Side-chain swaps in a minibinder against PolC-type DNA polymerase III

The target is DNA polymerase III PolC-type from a Chlamydiota bacterium, possibly a single domain of it.

Target sequence: MSPLHKRPIYYDTETTGLHSKSDHIIELAAYDPVNNRSFSKLINPGVPIPAAASAIHKITDQMVADAASFAEVGREFIDFCDGEIVLIAHNNDGFDRHFLVAEGERAGITWPAWPMVDSLKWARKYRPDLPRHSLQFLRKIYGVAENNAHRALDDVVVLHQVFSAMIDDLSMEKVLELLDAPNRPLSVS

Starting binder sequence: MKLTKEQRTIAMLAVMALAHAIKGGDGFEEVRRLLGYSKDDDNDQEEIFEKLSELYDLLEADQ

The two are predicted to dock like this:
């Protein structure tokens, strides 16, 4: 049986900016390693993307001009995240979760009460020996190669490989302890 | 204070680059300490993102 009690789905977002209440998700990517399925959608935020944001993630207004709204993409994401799952993201609790909550509210989406795991918090707790815990640092520590080209999807594939390597070092008891940590439902900011 | 166009562009990029680093798990502790925040929790991170967003908006508005 997988060391995770529930099926993991790794996800990542790119955004117009930094503040979940005023900024928008422009890319949502996810990977389901159990079923070998990927989700990757650009999203039209309905507002211009600041040039400084585009400089970082390389997503431009032209790239999202014909993309669906978050209302549509968010419902597609619910369909992708079927069954008994756990959502996993690096710095989920400090960033990505807040954006899902804010976008869901604006789009009239009621999120399922998915359990969520913050892989940054896991890494800090179970690898306090490391000087840093960013995804790019952990990738190097665990010998995970960079993928080509995909912005958010590249990150979720790397995250899956890093988190899987970290889990392989842990006992089943430790993994179950982390999965039983207090739930952080998407409906709570 | 008035920045040149070039200085303003660099500052805006620097704000976004710092926020992206914090999103990825780097730099939060340094910024939190310099701003005098005592807690290391999700609310402090959200507040820092809010402050960086406000700074970005100020720079974009040309002061």
């Amino acid at each position: 049986m997988s060391p995770l009690h529930k099926r993991p789905i790794y996800y990542d977002t790119e955004t117009t900016g930094l503040h979940s209440k005023s900024d928008h998700i422009i890319e949502l990517a996810a990977y389901d390693p159990v079923n070998n399925r990927s989700f990757s959608k650009l999203i039209n935020p309905g507002v211009p993307i600041p040039a400084a944001a585009s400089a970082i993630h390389k997503i431009t207004d032209q790239m999202v001009a014909d993309a669906a709204s978050f209302a549509e993409v968010g419902r597609e994401f619910i369909d992708f995240c079927d069954g008994e799952i756990v959502l996993i993201a690096h710095n989920n609790d400090g960033f990505d979760r807040h954006f899902l909550v804010a976008e869901g509210e604006r789009a009239g989406i009621t999120w399922p009460a998915w359990p969520m795991v913050d892989s940054l918090k896991w890494a800090r707790k179970y690898r306090p020996d490391l000087p840093r815990h960013s995804l790019q640092f952990l990738r190097k520590i665990y010998g995970v190669a960079e993928n080509n080209a995909h912005r958010a999807l590249d990150d979720v594939v790397v995250l899956h490989q890093v988190f899987s390597a970290m889990i392989d070092d842990l006992s089943m008891e430790k993994v179950l302890e982390l999965l039983d940590a207090p739930n952080r439902p998407l409906s709570v900011s | 204070m008035k920045l040149t166009k070039e200085q303003r562009t660099i500052a805006m990029l620097a704000v976004m680059a710092l926020a992206h680093a914090i999103k990825g798990g780097d730099g939060f502790e340094e910024v939190r300490r310099l701003l005098g925040y005592s807690k290391d929790d999700d609310n402090d991170q959200e507040e820092i993102f809010e402050k960086l967003s406000e700074l970005y908006d100020l720079l974009e508005a040309d002061q």

Every structure and outcome here is a computed prediction, and none rests on a binding measurement.

Round 1. With the swaps A17Q and A19R in helix 1 and F49A in helix 3, the binder ranks far worse than the start, which remains the working design. Originally, A17 grazes target I56, A19 rests against target L18, and F49 covers target L18 and F95. The variant cannot be placed reliably. Adding a long, charged side chain beside L18 while removing a ring may spoil this hydrophobic patch, but the three effects cannot be separated.

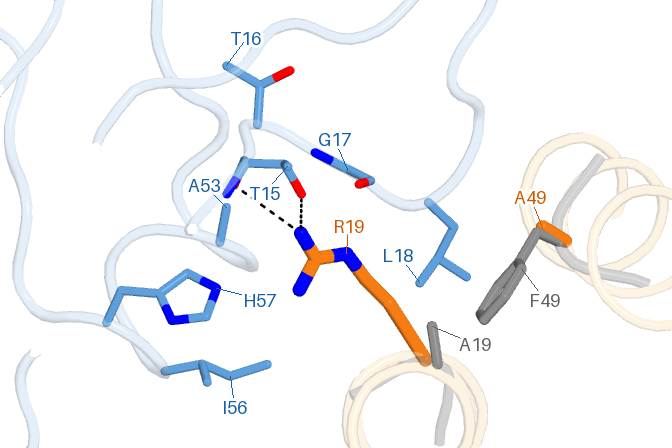
A19R and F49A near target G17, L18 and I56, with old side chains in gray, new ones in orange and target residues in blue. The close-ups each come from a single predicted structure, whose polar contacts are dashed; the text counts only contacts that most of the models share.

Round 2. A19M, E46N and F49Y together underperform by a wide margin in silico and are dropped. Besides changing both neighbors of target L18 again, this set replaces E46, a helix 3 residue that hydrogen-bonds to target S20 and lies against target H98. No dependable binding arrangement emerges, so extra bulk at 19 or the added hydroxyl at 49 are only possible causes.

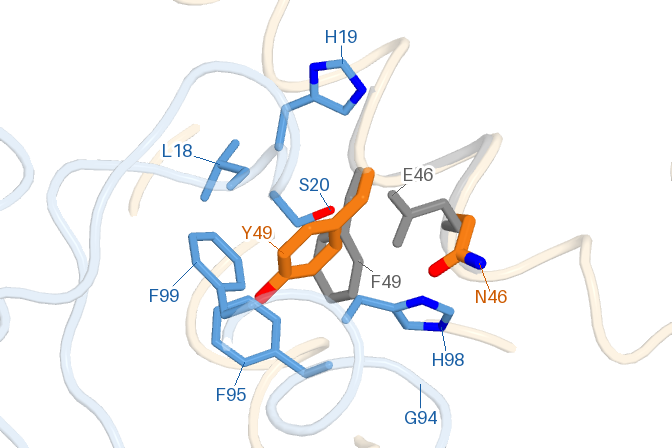
F49Y and E46N, laid onto the earlier design's pose, with target L18, S20, F95 and H98.

Round 3. The combination K23M, Q45E and E50D is far inferior by the score and is not kept. In helix 1, K23 forms salt bridges with target D12 and E14, hydrogen-bonds to the target's T13 backbone and N91, and leans on target F95. In helix 3, Q45 hydrogen-bonds to target N91 and E50 touches target H19. The variant's placement is too uncertain to read. Methionine cannot form lysine's salt bridges, which plausibly contributes.

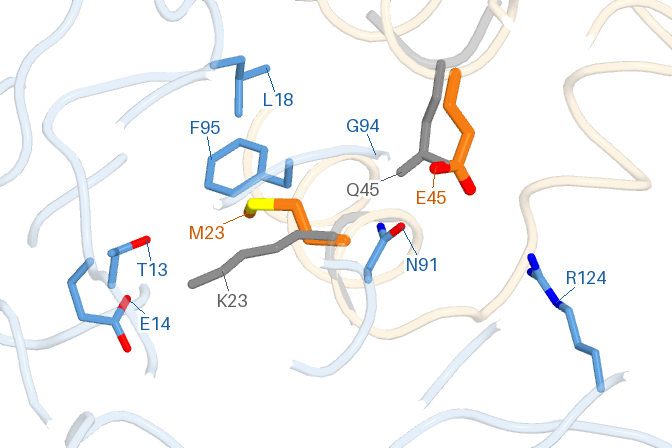
K23M and Q45E with target T13, E14, N91 and F95.

Round 4. A17M, E46Q and E50K rank better, and all three enter the working design. Q46 stays against target H98 but hydrogen-bonds to the backbone of target G94 instead of to S20. The neutral amide can donate a hydrogen bond, which a charged glutamate cannot. K50 keeps the contact with target H19, M17 only skims target I56, and binder S53 loses touch with target L18. Removing two negative charges may help, though no swap is isolated.

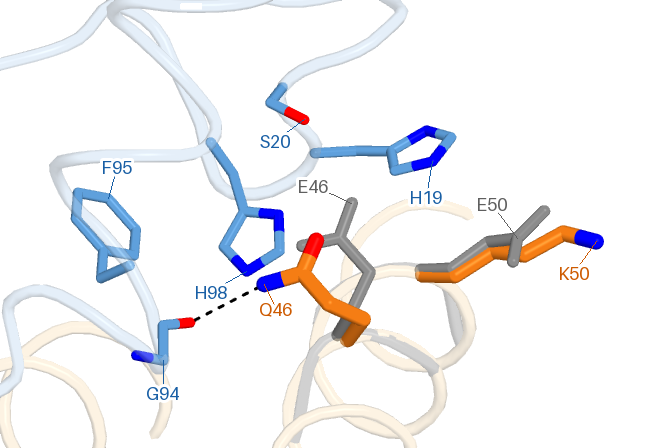
E46Q and E50K with target H19, S20, G94 and H98.

Round 5. Three helix 3 swaps, D42E, L52K and Y56F, underperform in silico and are set aside. D42 sits near the like-charged target D93 while pairing with target K121 and R184. E42 keeps R184 but trades K121 for target R97. Position 52 has no steady contact as either residue, and F56 loses the tyrosine's hold on target P50 and A52. Despite new contacts from Q46 and F49, binder M16 leaves target A53 and I56, and A19 leaves target L18. The lost hydrophobic packing may outweigh the gains.

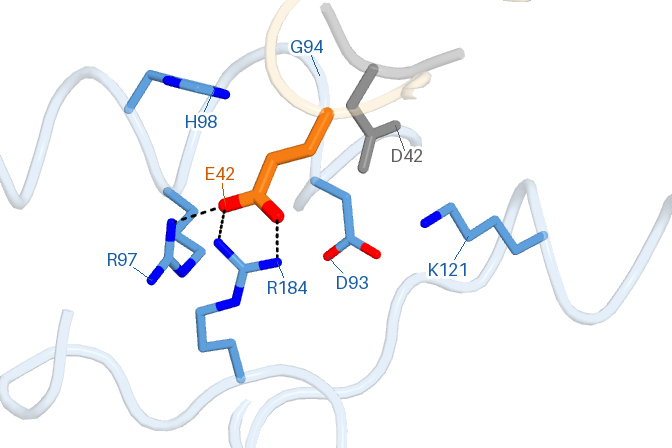
D42E with target D93, R97, K121 and R184.

Round 6. A19I alone ranks far worse, so alanine stays. Both side chains sit against target L18, and the contacts do not explain the drop. A reasonable inference is that a branched side chain crowds this spot on helix 1, consistent with the poor results of the sets containing arginine or methionine here.

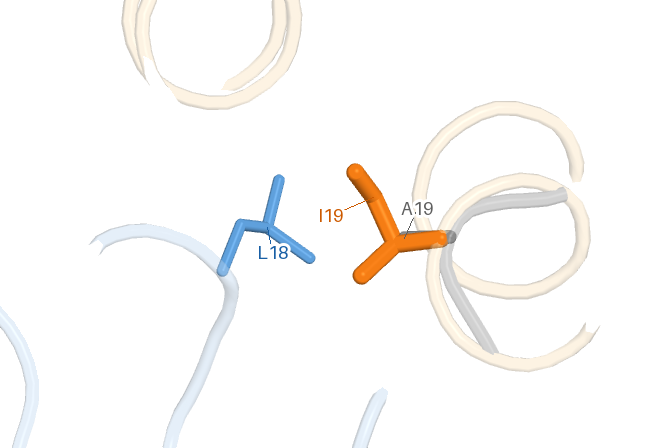
A19I beside target L18.

Round 7. By the score, D42E, Q46E and K50E are inferior to the working design, which stands. E42 retains the salt bridges to target K121 and R184 and remains close to target D93. E46 gives up the bond to the target's G94 backbone and only brushes S20 and H98, while E50 drifts to the edge of target H19. Two of these swaps reverse round 4, supporting the idea that this face of helix 3 does better with less negative charge.

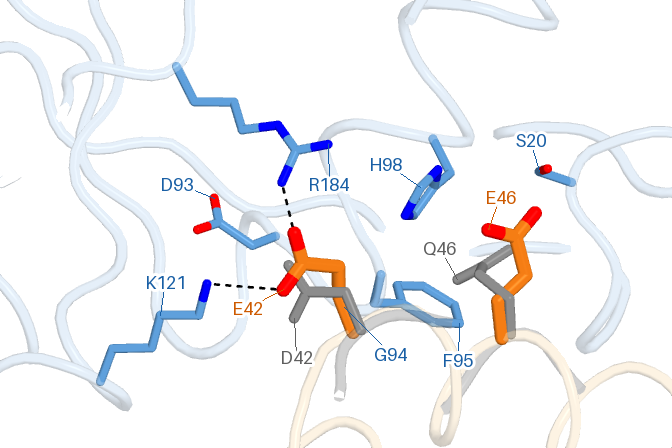
D42E and Q46E with target D93, G94, H98, K121 and R184.

Round 8. L13G, I22G and Q45R underperform heavily in silico and are discarded. Beforehand, L13 lightly touches target A52 and A55, while the I22 backbone and Q45 both hydrogen-bond to target N91. The variant has no trustworthy placement. Two glycines could loosen helix 1, and arginine may fit poorly beside N91, but neither idea is tested alone.

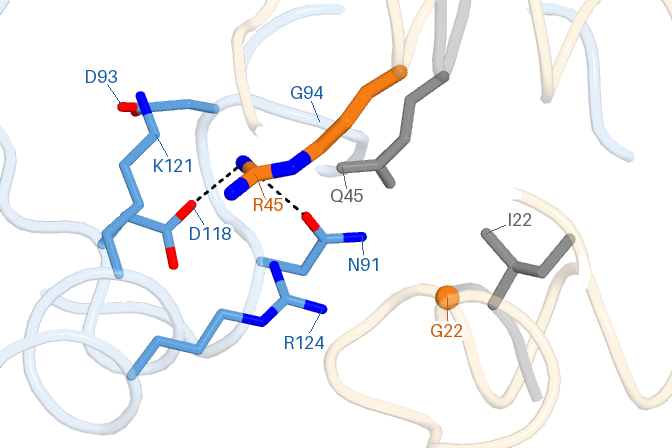
Q45R and I22G with target N91, D93, G94 and K121.

Round 9. F49N ranks about level with the working design, and phenylalanine is retained. N49 still meets target L18 and exchanges contact with target F95 for a hydrogen bond to the target's G94 backbone. Binder Q46 gains a bond to target H98, while K23 loses target E14 and Q45 loses its bond to target N91. These changes appear to balance, so the ring seems replaceable.

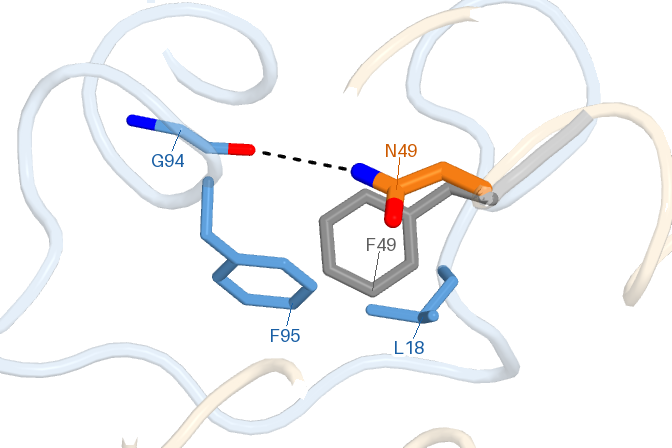
F49N with target L18, G94 and F95.

Round 10. The helix 1 pair M12Q and G24D outperforms the working design in silico and is carried forward. Q12 grazes target A52 just as methionine does. D24 keeps faint contacts with target H90, S134 and L135 and adds one with target H150, while binder K23 loses its salt bridge to target E14. The contacts offer no clear reason for the gain, and either swap could be responsible.

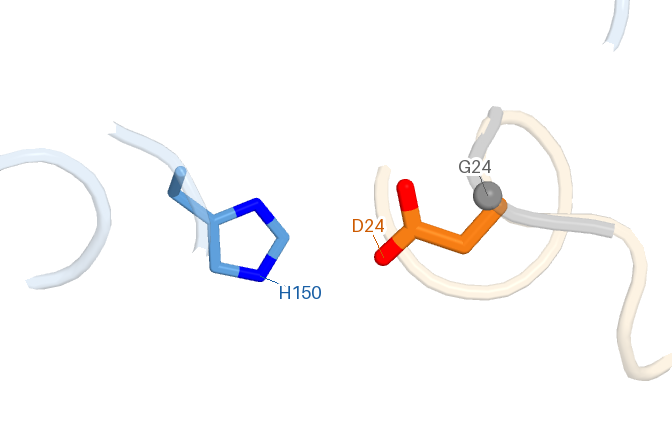
G24D near target H150.

Round 11. A19G is superior by the score and joins the working design. Without the methyl group, position 19 only just reaches target L18, and binder L52 in helix 3 now settles against that leucine. Glycine usually costs helix stability, but here it may give L18 room to nestle between the two helices. This reading also fits the isoleucine result in round 6.

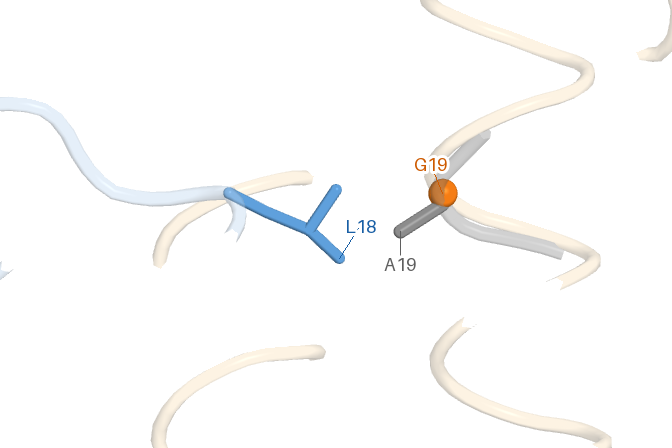
A19G beside target L18.

Round 12. The set L13V, G19H and K50R ranks far worse and is rejected. Binder H19 presses against target L18 and F95, V13 only skims target A52, and R50 keeps the contact with target H19. Binder V15, K23 and D24 gain contacts with target L18, E14 and L135 respectively, but M16 loses target I56. Refilling the space at 19 is the likeliest cause given rounds 6 and 11, and the extra contacts do not compensate.

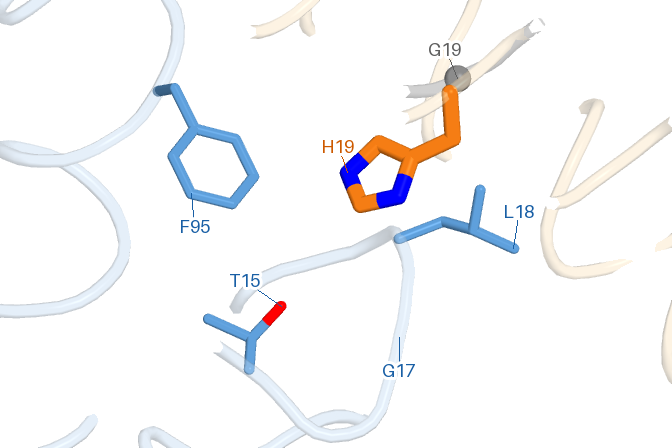
G19H with target T15, G17, L18 and F95.

Round 13. With H20I, K23P and G25S, the binder is far inferior by the score, and the working design is unchanged. I20 preserves the contact with target I56. P23 meets target N91 and R124 but loses lysine's links to target D12, T13 and F95. In the adjoining loop, S25 lacks glycine's backbone bond to target R124. The bonds from binder I22 to target N91 and from D26 to target S134 also vanish. Proline, uncharged and without a backbone NH, may disrupt this whole polar network, though it is not tested alone.

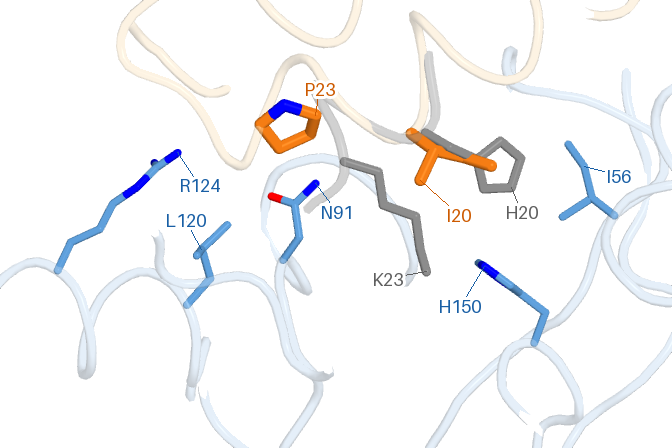
K23P and H20I, with the old binder laid onto the new pose, beside target I56, N91 and R124.

Round 14. K23R makes little difference to the ranking, so lysine stays. Arginine pairs with target E14 instead of D12 and loses the bond to the target's T13 backbone, while keeping the contacts with target N91 and F95. This acidic site appears to accept either long, positive side chain.

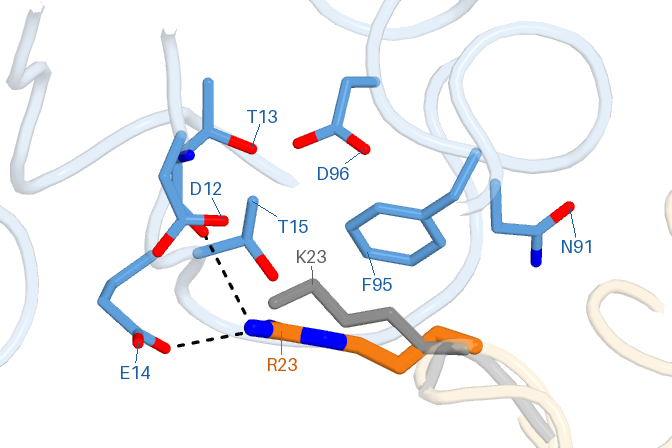
K23R with target D12, T13, E14, N91 and F95.

Round 15. I22L with Q46N underperforms in silico and is not adopted. L22 keeps the backbone hydrogen bond to target N91, and binder K23 regains target E14. N46 still touches target H98 but no longer bonds to the target's G94 backbone. Asparagine is one carbon shorter than glutamine and may lack the reach, although the leucine could also contribute.

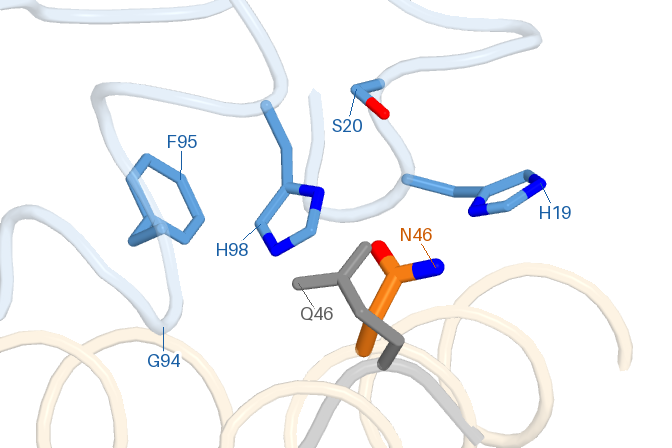
Q46N with target S20, G94, F95 and H98.

Round 16. M17I and Q45H together rank about the same as the working design and are left out. M17 by now rests against target I56, which I17 only brushes. H45 preserves the hydrogen bond to target N91 and adds contact with target G94, so a small loss and a small gain may cancel.

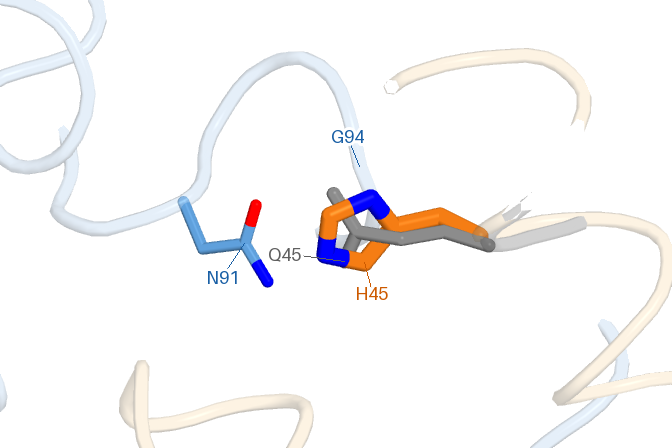
Q45H with target N91 and G94.

The best design overall is the one from round 11, carrying M12Q, A17M, A19G, G24D, E46Q and E50K. It ranks far better than the start, and its interface is predicted with confidence.

Final binder sequence: MKLTKEQRTIAQLAVMMLGHAIKDGDGFEEVRRLLGYSKDDDNDQQEIFKKLSELYDLLEADQ

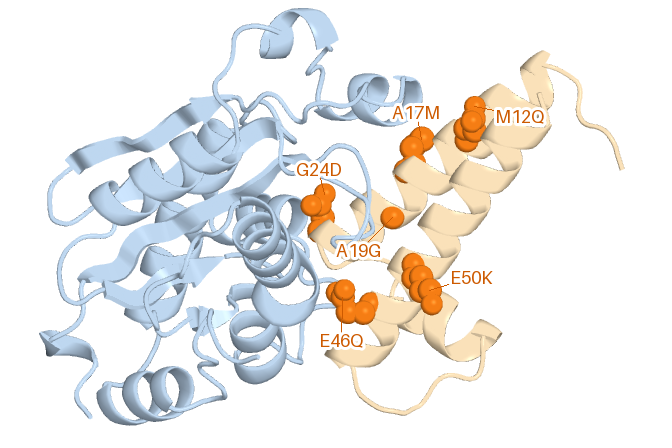
The final complex, with the target in pale blue, the binder in pale orange and side chains that differ from the start as orange spheres.

For this target, the predictions favor a largely hydrophobic surface with room for target L18. Binder M16, F49 and L52 surround that leucine, M16, M17 and H20 cover target I56, and Y56 meets target P50 and A52. Position 19 does best as glycine, the only single swap that improves the ranking, while position 49 also tolerates asparagine.

On the polar side, they favor lysine or arginine at binder position 23, facing target D12 and E14. Target N91 takes hydrogen bonds from the binder backbone at 22 and 23 and from glutamine or histidine at 45. Glutamine suits position 46, apparently by reaching the target's G94 backbone, and lysine at 50 accompanies it in the better designs. Binder G25 bonds to target R124, D26 engages target R132 and S134, and D42 pairs with target K121.

Above all, the predictions argue against anything larger than alanine at binder position 19. Less firmly, because these swaps come only in combinations, they disfavor losing the positive charge at 23, shortening the amide at 46, lengthening the acid at 42 and restoring glutamates at 46 and 50.